Biochemist: The target is Modifier of suppressor tRNAs, with this sequence: MRIPKEFFLDVMFTDKLSVVEKSHEEHLCYTTSLYVFEGNTRIAILEREITDKGTNWFLKEGIYEQLKAML

The starting minibinder is: MRKKIIKTLYTARDGKTYDLEADIVVDGTTVRVIITDHTKGDSITREVVEEFVARQVKDLFGDGNRVEVELTNSRGEVFEFIYEAVKHLQ

Folding the sequences together gives this model.
């Protein structure tokens, strides 16, 4: 699911959730996964994909409305 | 103001994965990043930190931001520098 950049940033920076990042270098793109935790439970995975055509923002796992309500 | 401490496994262009803790503070047009390198083996270099800042911090917060960086490498040595990612004002 595509998401707005500002939603990605809101999830990343909220003091109500913990985040861990993991990045991957590929030939034509660079991908960062943001693993999102409430306490010790992973509730979402967000993704930032940098390509030669621009940056794409995704919700890879989890429920958009649930995350939005927690912000 | 946005502030977060983020643990990140950063895979650089050199193919090596660095275990970093980044304390990121965004205050208006100023971004401050305090990076602690926990990587086992060779310590992270300034060049790789600049790559990380360019990919992770500057791209997230847009053009025109001045990024103040403090790096503590895996040997505990502290380095400070300014990363300016404004490439298209000329």
């Amino acid at each position: 699911m595509r998401i707005p950049k500002e939603f990605f940033l809101d999830v990343m920076f909220t003091d109500k959730l913990s985040v861990v990042e993991k990045s991957h270098e590929e030939h034509l793109c660079y991908t960062t996964s943001l693993y999102v935790f409430e306490g010790n439970t992973r509730i979402a995975i967000l993704e930032r994909e940098i390509t030669d055509k621009g940056t794409n923002w995704f919700l890879k796992e989890g429920i958009y409305e649930q995350l939005k309500a927690m912000l | 103001m946005r502030k977060k401490i983020i643990k990140t496994l950063y895979t650089a262009r050199d193919g090596k994965t660095y275990d970093l803790e980044a304390d990121i503070v965004v205050d208006g047009t100023t971004v401050r990043v305090i990076i602690t390198d926990h990587t086992k083996g060779d310590s992270i270099t300034r060049e790789v930190v600049e790559e990380f800042v360019a990919r992770q911090v500057k791209d997230l917060f847009g053009d025109g931001n001045r990024v103040e960086v403090e790096l503590t490498n895996s040997r505990g040595e502290v380095f400070e520098f300014i990363y300016e990612a404004v490439k298209h004002l000329q």

All the structures and binding changes we discuss are computed predictions, not measurements.

The first design is R55->N, in the binder's first helix. What happens?

Structural biologist: R55 forms a salt bridge with target E25 and rests against Y30. With asparagine, predicted affinity is far lower, and no reliable pose emerges. The short, polar side chain probably replaces neither contact. The starting binder remains the template, our best so far.

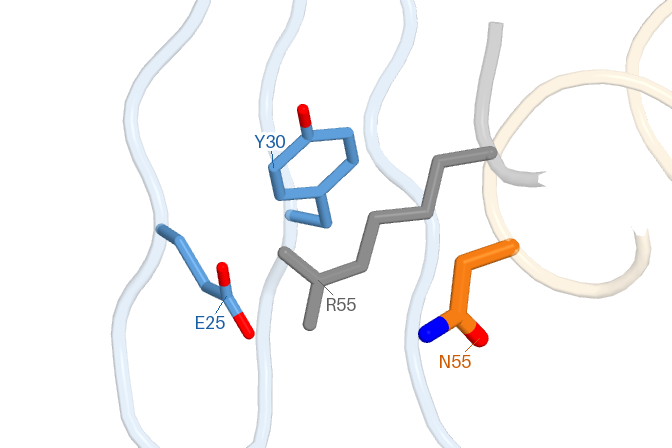
R55->N near target E25 and Y30, with the old side chain gray, the new one orange and target residues blue. Only one of the repeated predictions is pictured each time, with dashes for its possible hydrogen bonds; the text goes by what most predictions agree on, which may be fewer bonds.

Biochemist: What about L60->Y, further along that helix?

Structural biologist: L60 nestles among target L9, M12, R48 and W57. Computed binding drops sharply, leaving the binder's placement uncertain. Tyrosine may be too bulky for this largely hydrophobic pocket.

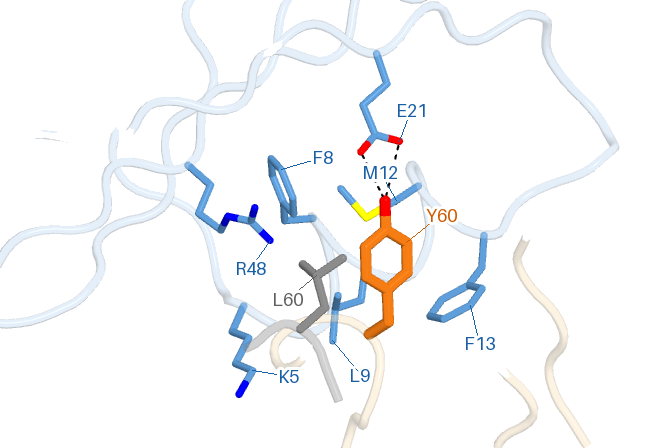
L60->Y among target L9, M12, F13 and R48.

Biochemist: And K7->M, in the first strand?

Structural biologist: K7 pairs with target E21 through the backbone. The predicted loss is large, with no dependable pose. Methionine could make the same backbone bond, so the contacts don't explain this.

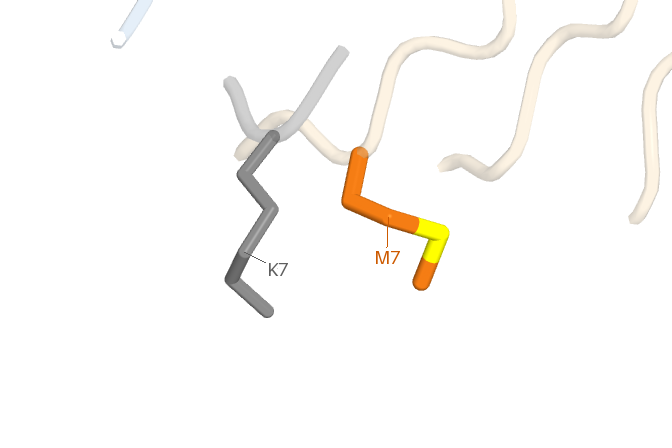
K7->M, with no target residue close enough to draw.

Biochemist: How does T8->N fare, next door?

Structural biologist: T8 lies against target E21 and hydrogen-bonds to it. The modelled interface deteriorates badly, and the pose is unresolved. Asparagine can hydrogen-bond too, so threonine's branched, strand-favoring shape may be what matters.

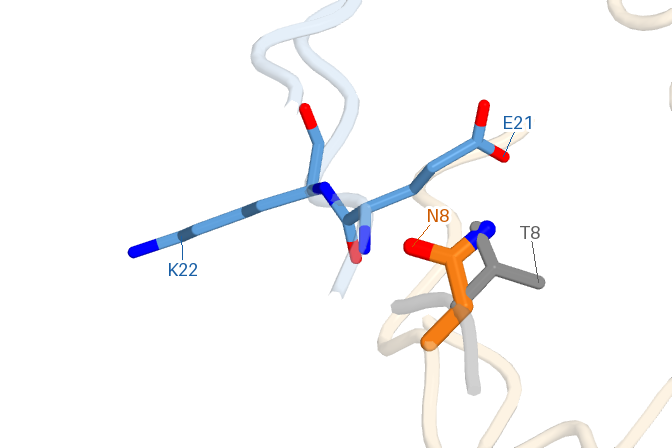
T8->N laid onto the template's pose, beside target E21 and K22.

Biochemist: What does L60->W do?

Structural biologist: It replaces the leucine tucked against target L9, M12 and W57, and predicted affinity is much lower. The binder cannot be placed with confidence. Together with tyrosine, this suggests the pocket has little room for large rings.

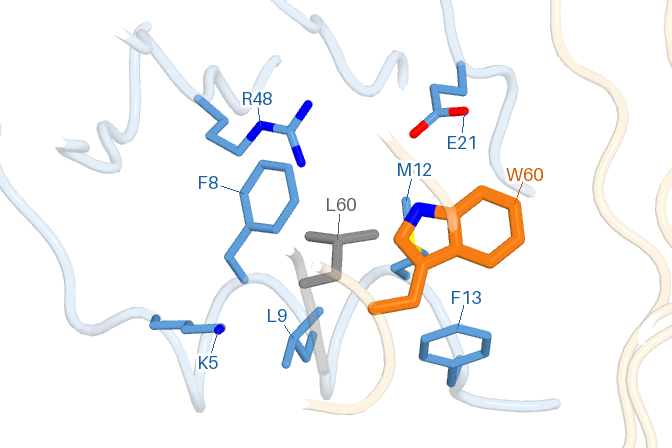
L60->W among target L9, M12, F13 and R48.

Biochemist: And L9->Y, in the binder's first strand?

Structural biologist: That leucine touches target K22 while its backbone pairs with E21 and S23. Computed binding goes up. Tyrosine keeps those contacts and adds target V20, probably because its ring covers more of the strand's surface. Binder K7 and T11 also gain packing, and binder R13 forms a salt bridge with target E25. This becomes the template.

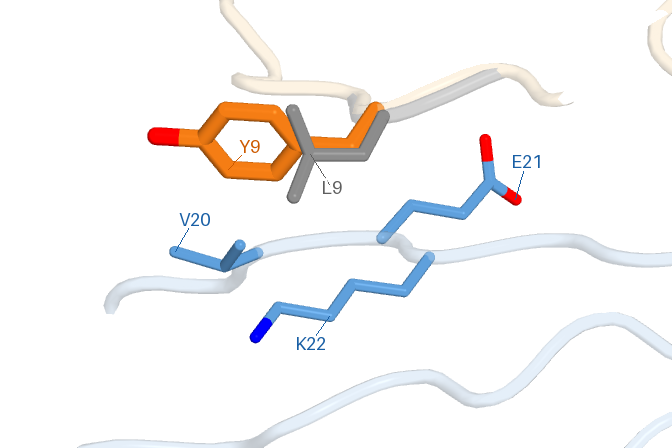
L9->Y beside target V20, E21 and K22.

Biochemist: What comes of reversing a charge in the helix, with E51->R?

Structural biologist: E51 has no steady contact with the target. The swap brings a predicted gain. R51 forms a salt bridge with target E25, which also gains hydrogen bonds from binder Y10 and the T11 backbone. Attraction likely replaces repulsion near that glutamate. The template now carries Y9 and R51.

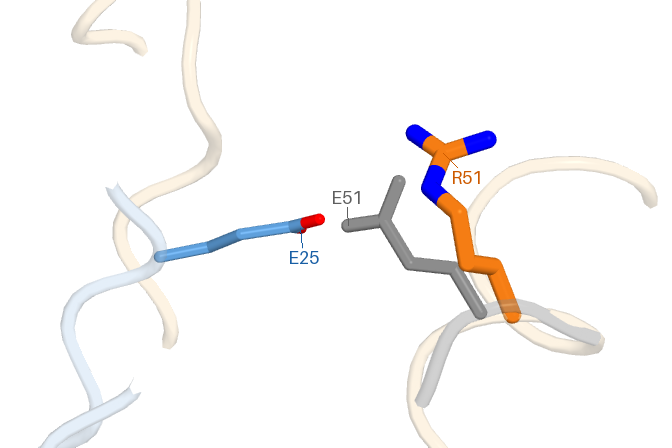
E51->R with target E25.

Biochemist: How about Q56->S, in the same helix?

Structural biologist: Q56 hydrogen-bonds to target E21 and R48. Predicted affinity is higher with serine, which bonds to target S23 and Y30 instead. Binder V26 now reaches target F13 and binder R55 reaches I50, though binder R2 and K7 shed some contacts. The smaller residue may let the helix settle more snugly. S56 joins the template.

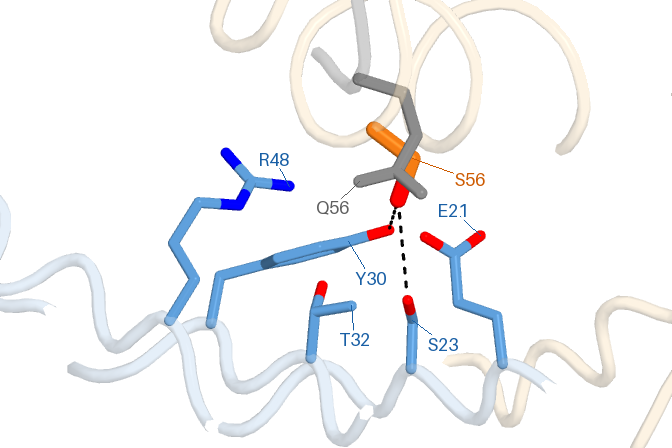
Q56->S among target E21, S23, Y30 and R48.

Biochemist: And K3->R, early in the first strand?

Structural biologist: K3 only grazes target F13. Computed binding is essentially unchanged. Arginine is just as peripheral and keeps the charge, which probably explains why. The template retains lysine.

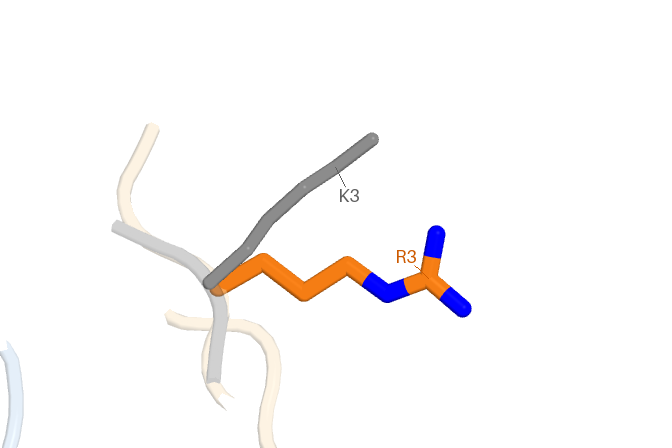
K3->R, with no target residue near enough to show.

Biochemist: What happens with R55->V?

Structural biologist: In this template, R55 lies against target Y30 and I50, and its backbone bonds to R48. The modelled interface deteriorates. Valine keeps only Y30, and binder S56 loses its bond to target S23. Valine seems too short to reach I50.

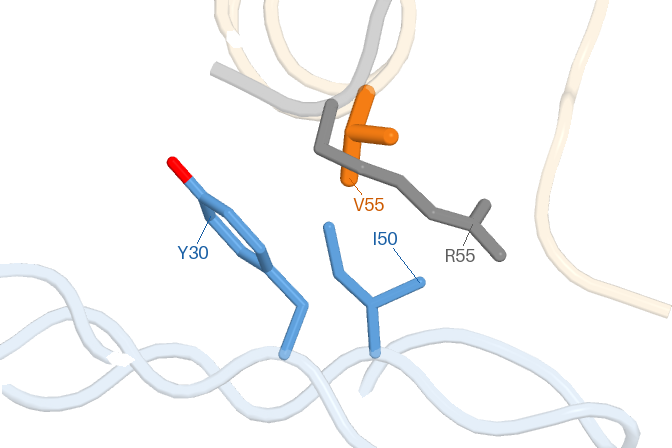
R55->V beside target Y30 and I50.

Biochemist: T8->R puts a positive charge in the strand. What follows?

Structural biologist: It removes the threonine bonded to target E21, and the predicted loss is large. No trustworthy pose remains. As with asparagine, losing the compact branched shape may be the problem, whatever the charge offers.

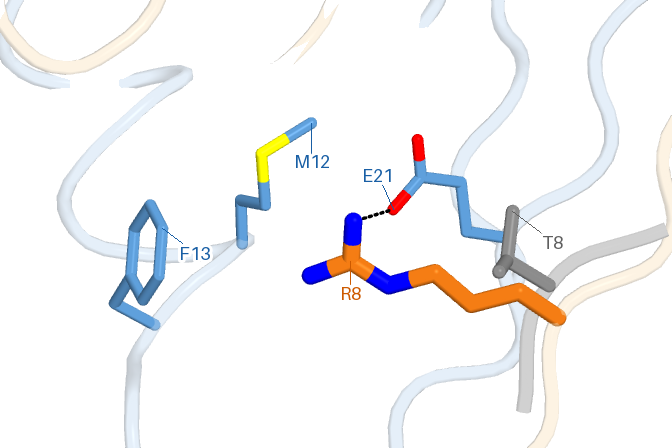
T8->R near target M12, F13 and E21.

Biochemist: And Y10->V, along the same strand?

Structural biologist: Y10 covers target S23, E25 and Y30, and hydrogen-bonds to E25. Computed binding goes down. Valine merely brushes S23 and Y30, and binder S56 again loses its bond to S23. The site apparently suits tyrosine's reach and hydroxyl.

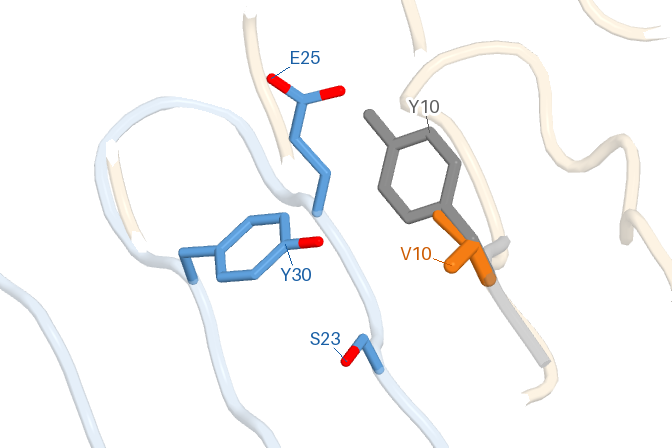
Y10->V with target S23, E25 and Y30.

Biochemist: What does proline do, in K7->P?

Structural biologist: K7 contributes its backbone bond to target E21. Predicted affinity is lower. That bond survives, but binder I6 loses target V19, even as binder L60 and F61 gain packing. Proline may distort the strand locally, though that cannot account for the methionine result.

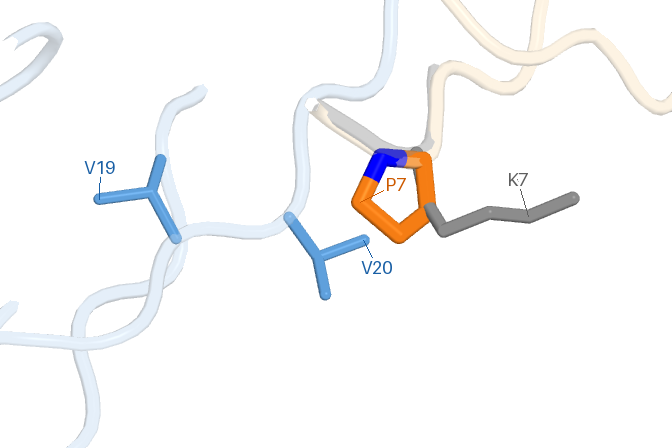
K7->P beside target V19 and V20.

Biochemist: How does S56->F compare with the template?

Structural biologist: S56 hydrogen-bonds to target S23 and Y30, and replacing it gives a predicted loss. Phenylalanine trades those bonds for contact with target M12 and E21, while binder R55 leaves target I50 and regains E25. Given the glutamine comparison, this position seems to prefer something small and polar.

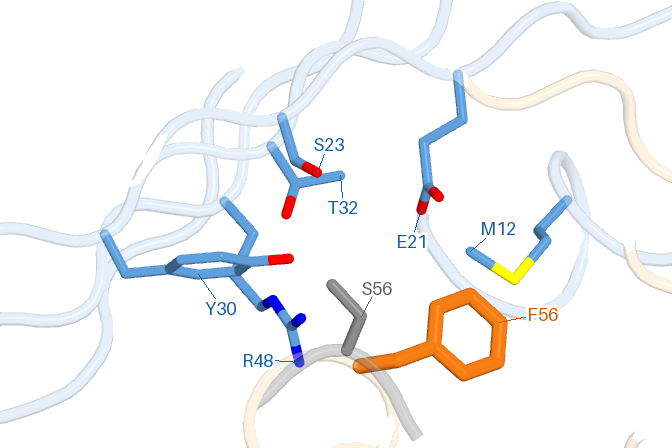
S56->F among target M12, E21, S23 and Y30.

Biochemist: And T8->K?

Structural biologist: The starting point is again threonine's packing and hydrogen bond with target E21. Computed binding falls steeply. Lysine does form a salt bridge with E21, but binder K4 and I6 lose their contacts with target M12, and binder R13 loses its bridge to E25. All three replacements suggest that threonine's shape helps seat the strand.

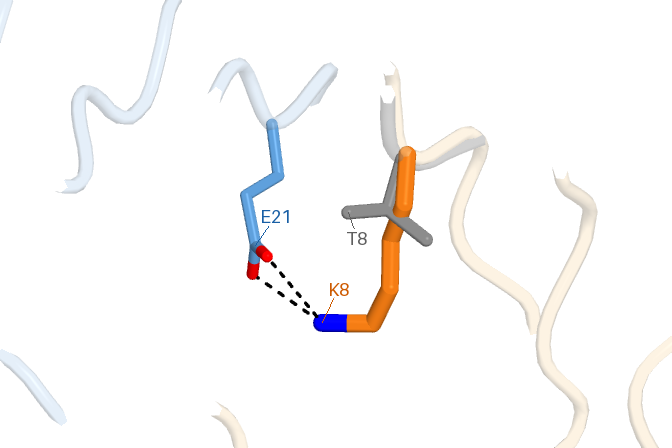
T8->K with target E21.

Biochemist: What about T11->F, further down the strand?

Structural biologist: T11 pairs with the backbone of target S23 and E25 and touches H24. The modelled interface deteriorates severely, with no credible pose. A bulky ring might crowd this end of the strand pairing.

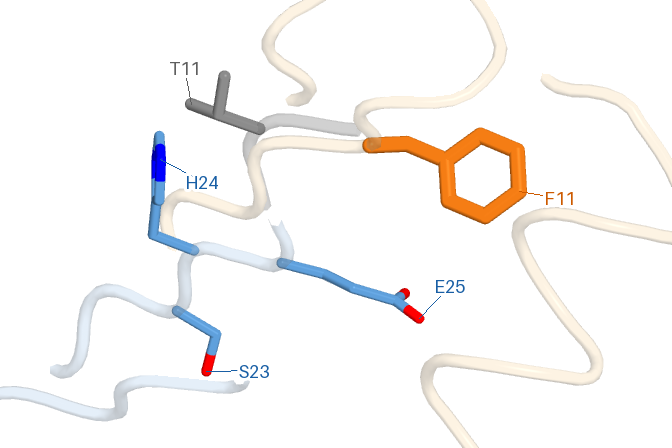
T11->F beside target S23, H24 and E25.

Biochemist: And R55->A, back in the helix?

Structural biologist: The arginine spans target Y30 and I50. With alanine, predicted affinity is lower. Y30 and the backbone bond to target R48 remain, but I50 is lost, and binder L60 slips off target W57. Like asparagine and valine, alanine probably lacks the necessary length.

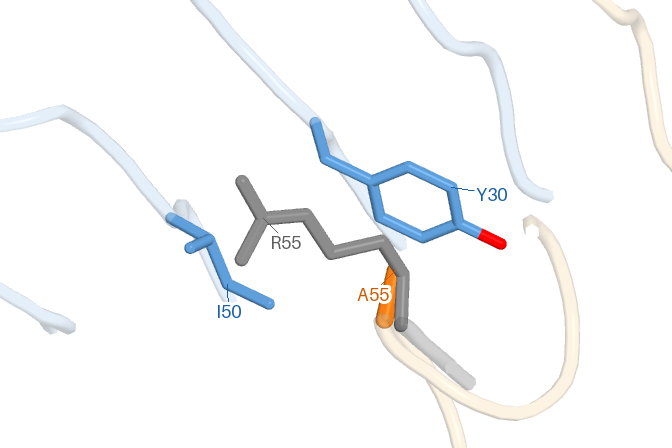
R55->A near target Y30 and I50.

Biochemist: How does R2->W turn out?

Structural biologist: R2, at the start of the first strand, forms a salt bridge with target D10 and leans on F13. Computed binding goes down. Tryptophan keeps F13 but loses the bridge, and binder V26 and S56 each lose a contact. Aromatic surface apparently cannot make up for the charge.

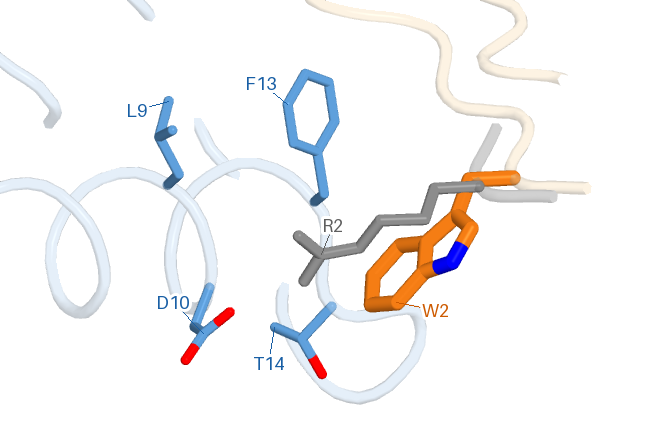
R2->W among target L9, D10, F13 and T14.

Biochemist: And K4->L, close by?

Structural biologist: K4 hydrogen-bonds to the backbone of target M12, T14 and L17, and lies against F13. There is a large predicted loss, and the pose becomes uncertain. Lysine's amino group probably caps the carbonyls at the end of the target helix, which leucine cannot do.

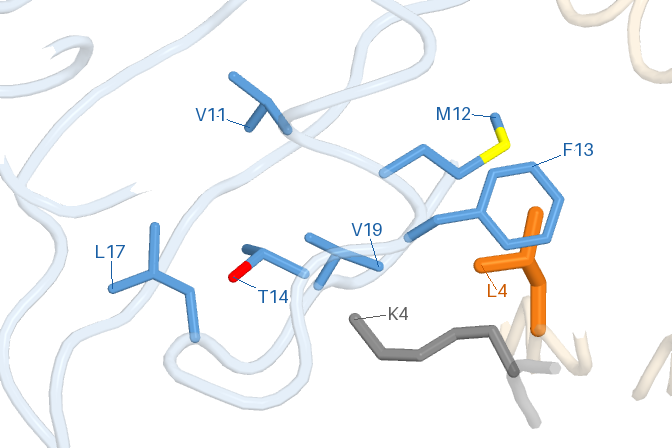
K4->L laid onto the template's pose, near target M12, F13, T14 and L17.

Biochemist: Which design comes out best overall?

Structural biologist: L9->Y/E51->R/Q56->S, with a confidently modelled interface and far higher predicted affinity than the start. Its sequence is: MRKKIIKTYYTARDGKTYDLEADIVVDGTTVRVIITDHTKGDSITREVVERFVARSVKDLFGDGNRVEVELTNSRGEVFEFIYEAVKHLQ

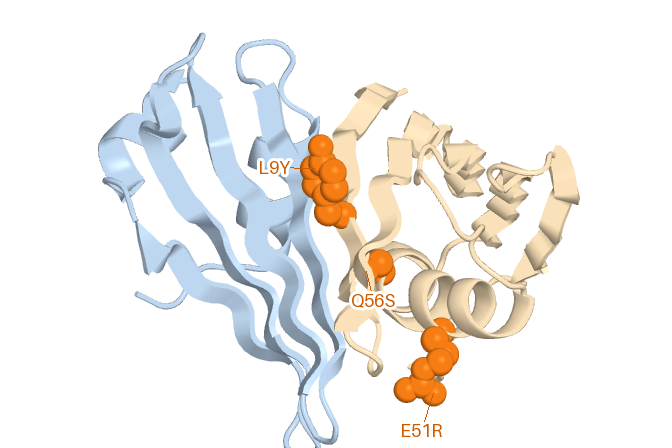
The whole complex, with the target pale blue, the binder pale orange and the L9->Y/E51->R/Q56->S side chains as orange spheres.

Biochemist: So what does this target want from a binder?

Structural biologist: The predictions favor a strand that pairs with the target backbone at E21, S23 and E25. On that binder strand, they prefer threonines at 8 and 11, a tyrosine at 9 over target V20 and K22, and another at 10 reaching target E25 and Y30.

They also favor well-placed positive charges: binder R2 at target D10, K4 at the end of the target helix, and R13 and R51 at target E25. The binder's helix does best with a long arginine at 55, a small polar serine at 56 and leucine at 60, while binder I24, V26 and F61 gather around target F13.

The changes to avoid are large rings at binder positions 2, 11, 56 and 60, shorter side chains at 10 and 55, methionine or proline at 7, and loss of the amino group at 4. Even a new salt bridge, as with lysine at 8, can come with a predicted loss when neighboring contacts give way.